Nanobody design against a Sulfolobales polymerase nucleotidyl transferase domain

The site on this Sulfolobales polymerase nucleotidyl transferase domain-containing protein posed a mixed chemical problem. Exposed hydrophobic side chains on its helices and strands lay beside several acidic groups, so a binder had to cover the greasy surface without burying carboxylates unpartnered. All structures, and all gains or losses in binding, came from computation rather than measurement.

Target sequence: MVKSKSAIESQKRMEELVRDTVYRLNERFPLREVYVFGSRARGDYKDTSDIDLIFVVDGMKDVGIIERMEAISPFIRGDVDFVVISPEEKEGHKLMKGARKVWGRGEGFLGLPVDRSD

Starting nanobody: EVQLVESGGGLVQPGGSLRLSCAASGRTSRILVYGWFRQAPGKGRELVASIYGKAGFTYYPDSVEGRFTISRDNAKRMVYLQMNSLRAEDTAVYYCAARRNGYGPDDYQYWGQGTQVTVSS

Predicted complex (target, then binder):
């Protein structure tokens, strides 16, 4: 057992948060993929840690980064830190290093990592 | 509940520099953006810098672009404003402010007490 019961329950609550967020965004935006980064991608999160998400959204390449975040922010609830990228920006994006896909269009929800990874 | 505490204000000559600090405490996990605002006597508050997310995307109005730099240290929960090439019109009370997810760009929920910056000969 690598994680405490409390940490496993925190991750399950974050899975529900991610599912709800994807549902709301899919109603409004052409969402392709969602990745987790930061402590919850590494597996060294605490119960109180936020969840760090990358939203990959079609049609964003000509939209400024701040404008993307302001468009998405009204639909984000809870302890979520996020960035929004276009599919064309994935290759070489610094946050993609160590990020783990948790949802994809046509793939569904893939789950949050529960194992520590470096 | 989020608390913000500014420091680093003072008196400086034109052309000088100051670095302001903002210590954030409490439940900061929902903060989308930190901003620095200023208010001169008899005027409204105006945004002079903002920084979005842990990735740290920044915005500056034209009046300070190239002279002011906002930054954050996520581990220390600190937000900084480096002010260079200061001018008399930069004299104001400077406020650190924070806005949560789910709110519009004009609706900051948390404010510090302010720190005075005075630029004079």

Residues are numbered sequentially along each chain, without an antibody numbering scheme. Every mutation was made in the nanobody, and each candidate was compared with the parent sequence, the best design up to that point.

The first candidate carried R30S in CDR1, where the arginine lay against target G78 and D79 and formed a salt bridge with D79. Predicted affinity rose, and S30 was carried forward. The serine only grazed those residues, so the contacts did not explain the gain. The bridge was evidently dispensable, perhaps because binder R27 also paired with D79.

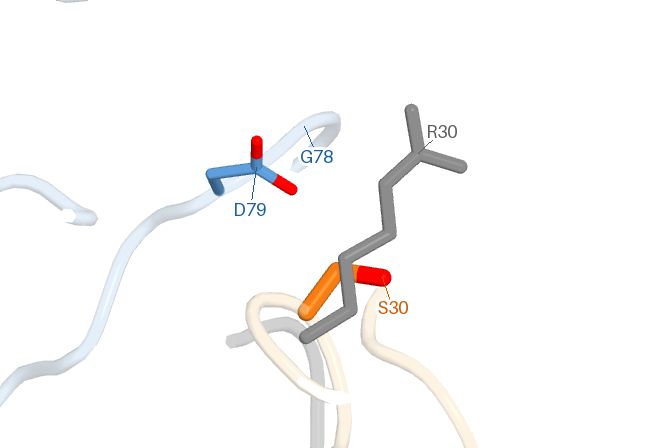
R30S beside target G78 and D79, with the old side chain gray, the new one orange and target residues blue. Only one of the repeated predictions is pictured each time, with dashes for its possible hydrogen bonds; the text counts only contacts that most of the models share.

N101S shortened a CDR3 residue that rested on target I76 and hydrogen-bonded to the backbone of target V80. The modelled interface deteriorated, and N101 stayed. Serine kept both interactions, but contacts shifted elsewhere: binder S29, K54 and F57 lost packing against target D79, D81 and I66, respectively, while others formed. The shorter side chain may have changed how the loops settled.

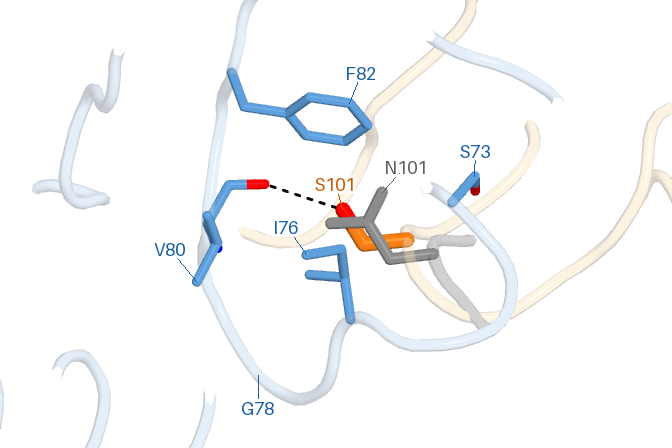
N101S with target S73, I76, G78, V80 and F82.

S30T added a methyl group to the CDR1 serine that brushed target G78 and D79. Predicted affinity fell, so serine was retained. Threonine just reached D79, and a hydrogen bond from the backbone of binder G102 to target S73 disappeared. Nothing at position 30 itself clearly accounted for the loss.

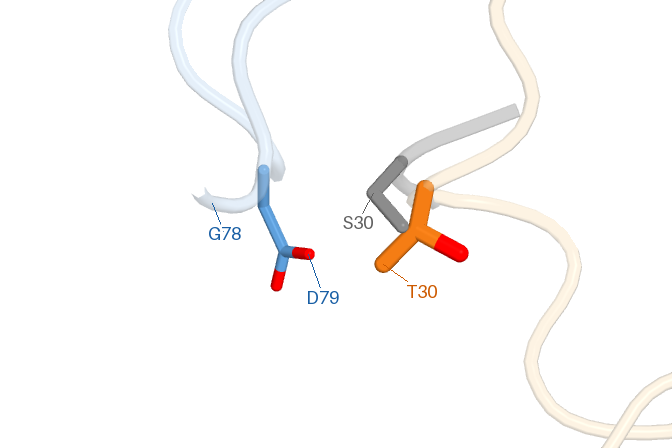
S30T near target G78 and D79.

In CDR2, Y52E replaced a tyrosine that covered target I66, M69 and E70 and hydrogen-bonded to E70. The modelled interface deteriorated sharply, and the candidate was dropped. No reliable binding arrangement emerged. Glutamate probably did double harm, removing a ring from the hydrophobic helix face and bringing a negative charge toward E70.

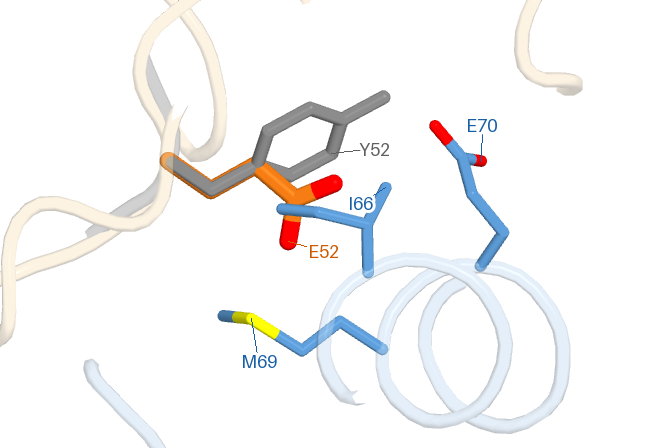
Y52E, laid onto the parent's pose, with target I66, M69 and E70.

F57Y added a hydroxyl to the CDR2 ring that sat among target I65, I66, M69 and V83. The modelled interface improved, and Y57 joined the parent sequence. Tyrosine touched I65, I66 and V83 in this model but made no new hydrogen bond, leaving the gain without a clear explanation. It may simply have offered a more polar ring edge while preserving hydrophobic cover.

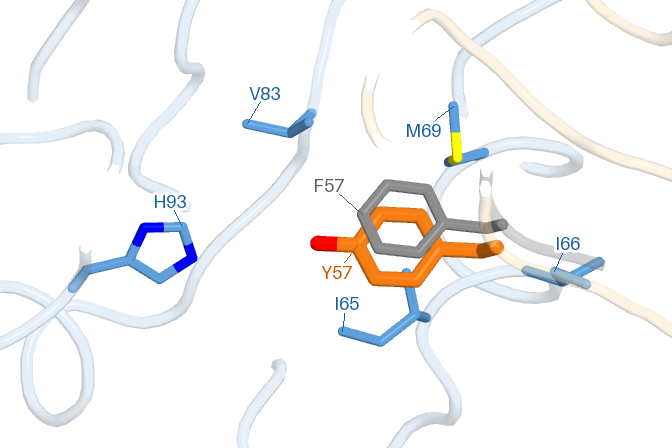
F57Y among target I65, I66, M69, V83 and H93.

Y52I put an aliphatic side chain in place of the CDR2 tyrosine that spanned target I66, M69 and E70. Predicted affinity fell steeply, and the tyrosine was kept. Isoleucine still met I66 and M69, but lost both the packing and the hydrogen bond with E70, and CDR3 rearranged some of its hydrogen bonds. Hydrophobicity alone seemed insufficient where tyrosine supplied a broad ring and a donor for the carboxylate.

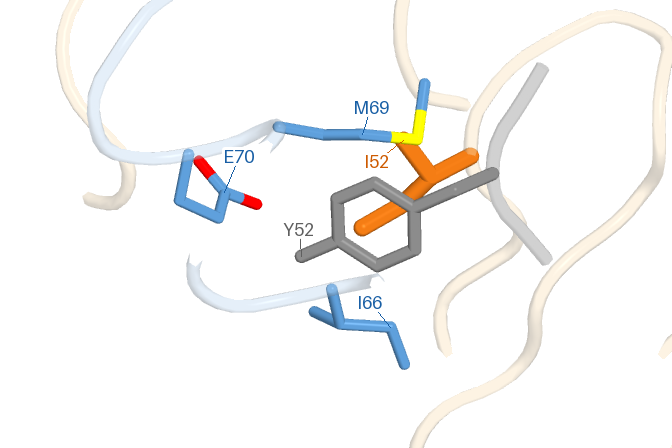
Y52I against target I66, M69 and E70.

G102N introduced a side chain into CDR3 at a glycine whose backbone hydrogen-bonded to target S73. The result was a fall in predicted affinity, and the parent sequence stood. Asparagine preserved that bonding, so lost contacts were not the explanation. The close approach may have depended on glycine's small size or backbone freedom.

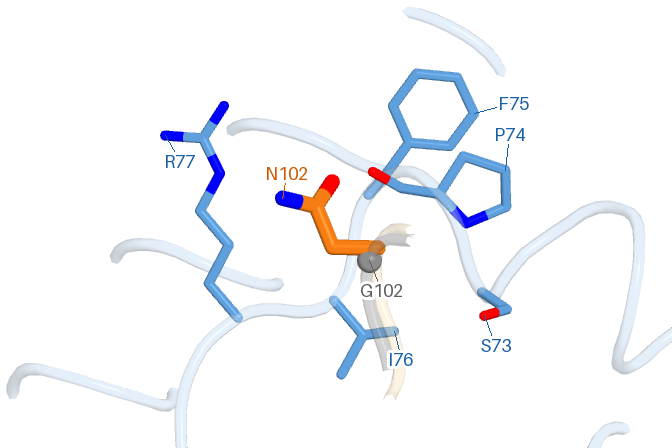
G102N beside the target stretch from S73 to R77.

The next candidate combined S29H, Y52G and G102V. In the parent sequence, CDR1 residue S29 touched target D50 and hydrogen-bonded to D79, Y52 covered target I66, M69 and E70, and G102 bonded to target S73. The modelled interface deteriorated badly, and none was adopted. The complex could not be placed with confidence. Removing the tyrosine was a plausible cause, though the effects could not be separated.

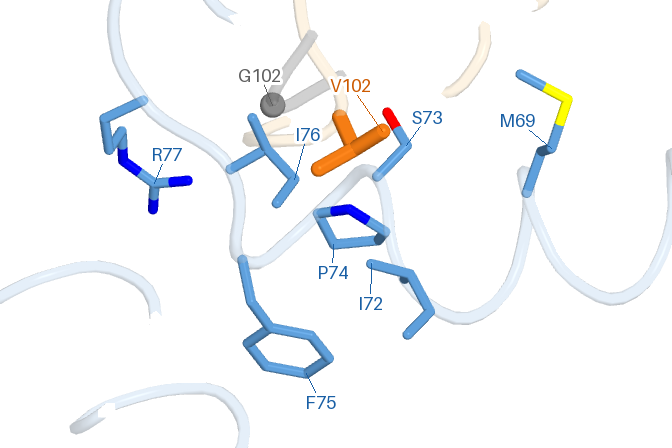
G102V, laid onto the parent's pose, with target M69 and I72 through R77.

S30Q, Y52V and G53N were tried together, altering the serine near target G78 and D79, the tyrosine over the target helix, and a CDR2 glycine that skimmed target M69 and D81. A large fall in predicted affinity left the parent sequence unchanged. The model gave no dependable pose. Valine presumably shared isoleucine's shortcomings, and asparagine might have crowded the interface, but neither was tested alone.

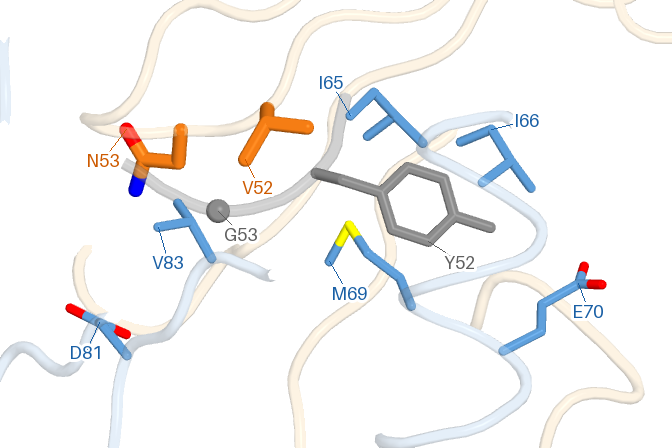
Y52V and G53N with target I65, I66, M69, E70, D81 and V83.

R99Y exchanged the CDR3 arginine that formed a salt bridge with target E70. Predicted affinity dropped sharply, so R99 remained. No convincing complex was obtained. A neutral, rigid ring could not supply the countercharge, which may have mattered especially because binder Y52 partly covered the same glutamate.

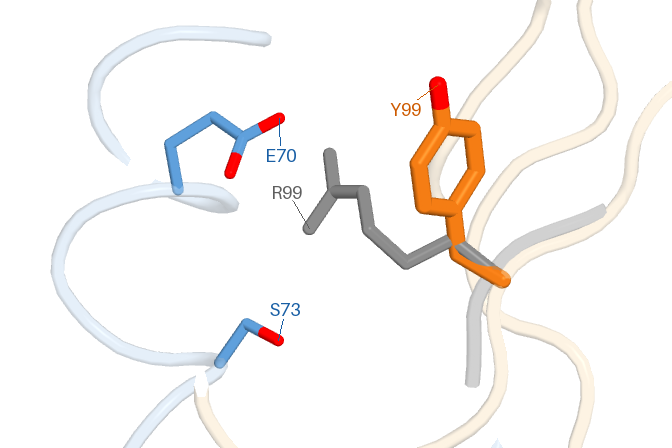
R99Y, laid onto the parent's pose, near target E70 and S73.

G102H placed an imidazole ring where the CDR3 backbone bonded to target S73. The modelled interface deteriorated severely, and glycine was again retained. The nanobody's position became uncertain. Together with the milder loss for asparagine, this suggested that bulk was poorly accommodated here.

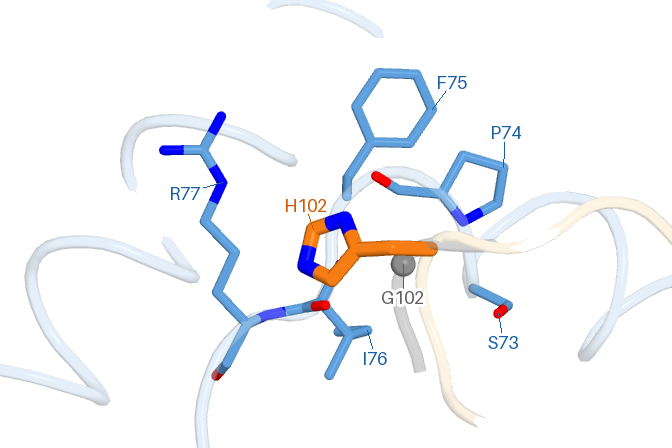
G102H alongside target S73, P74, F75, I76 and R77.

Another candidate joined S30K, K54R and G102V. S30 had light contact with target G78 and D79, and G102 bonded to target S73. K54, in CDR2, formed salt bridges with target D50 and D52 and lay against D81, to which its backbone hydrogen-bonded. Predicted affinity fell a long way, and the set was discarded. With no trustworthy pose, the cause was unclear. Losing the glycine might have sufficed, so this said little about arginine at position 54.

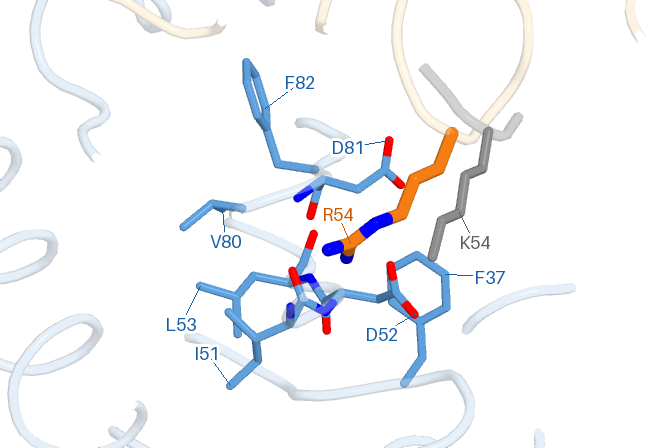
K54R, laid onto the parent's pose, with target F37, I51 through L53, and V80 through F82.

L32F in CDR1 was combined with A55L and T58P in CDR2. L32 rested against target F82, while A55 and T58 only grazed target V83 and I66, respectively. The modelled interface improved, and all three entered the parent sequence. F32 reached target M69 and S73 as well as F82, L55 met target L95, and P58 stayed marginal. In CDR3, N101 gained a hydrogen bond to target S73, while G102 traded one of its bonds to S73 for a backbone pairing with target I76. Broader hydrophobic coverage was a likely benefit, though no single mutation could be credited.

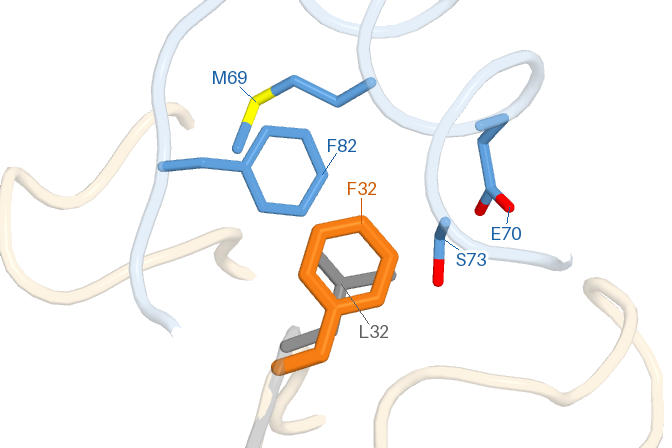
L32F with target M69, E70, S73 and F82.

S30R restored the original arginine where serine now only brushed target D79. Predicted affinity was essentially unchanged, and S30 stayed. Arginine likewise made only slight contact, without recovering its salt bridge. Binder S29 regained packing against D79, and G102 lost its bond to target I76. Serine's earlier advantage therefore appeared to depend on the surrounding sequence.

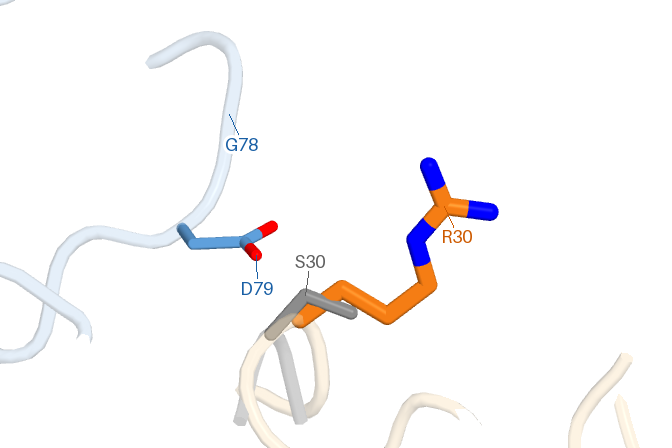
S30R near target G78 and D79.

Y52D, Y57E and P105F came together. Y52 covered target I66, M69 and E70, Y57 lay against target I65, M69 and V83, and P105 in CDR3 skirted E70. The modelled interface deteriorated greatly, and the candidate was set aside. No credible pose was found. Putting carboxylates in place of both rings probably suited neither the hydrophobic patch nor its acidic border, although individual contributions remained unknown.

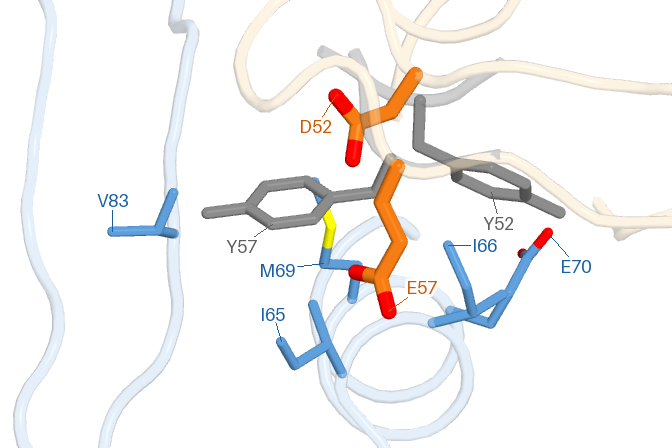
Y57E and Y52D, laid onto the parent's pose, with target I65, I66, M69, E70 and V83.

K54Y replaced the CDR2 lysine that paired with target D50 and D52 and contacted D81. Predicted affinity fell, and lysine was kept. Tyrosine preserved the packing and backbone hydrogen bond with D81 but lost the salt bridges, pointing to the positive charge as the missing contribution.

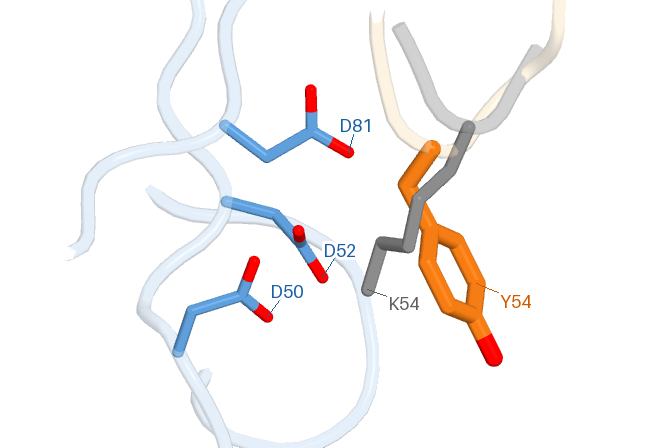
K54Y with target D50, D52 and D81.

The best design overall carried R30S, L32F, A55L, F57Y and T58P. Its predicted affinity was far above that of the starting nanobody, and its interface was modelled with confidence.

Final nanobody: EVQLVESGGGLVQPGGSLRLSCAASGRTSSIFVYGWFRQAPGKGRELVASIYGKLGYPYYPDSVEGRFTISRDNAKRMVYLQMNSLRAEDTAVYYCAARRNGYGPDDYQYWGQGTQVTVSS

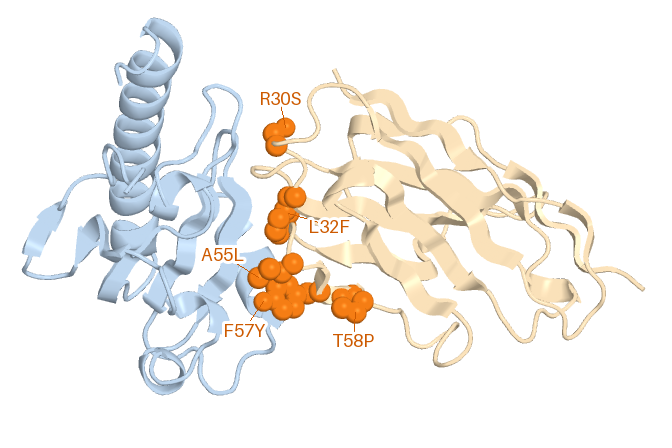
The final complex, with the target pale blue, the binder pale orange and side chains that differ from the start as orange spheres.

The predictions favored aromatic cover for the target's hydrophobic surface, with polar partners for the acids around it. Binder Y52 appeared central, covering target I66 and M69 while bonding to E70, and every candidate that replaced it fared far worse. Tyrosine was preferred to phenylalanine at binder position 57, over target I65, M69 and V83. Binder F32 and L55, supported only as a group with P58, extended the cover across target F82 and L95.

The models also favored positive side chains at binder R99, facing target E70, and K54, facing target D50 and D52. Binder R27 and S29 engaged target D79, though neither was varied alone, and position 30 needed no charge. Along target S73, I76 and V80, the preference was for asparagine at binder 101 and glycine at 102. The changes to avoid, on these predictions, were acidic or smaller replacements for Y52, loss of the charge at 54 or 99, and added bulk at 102.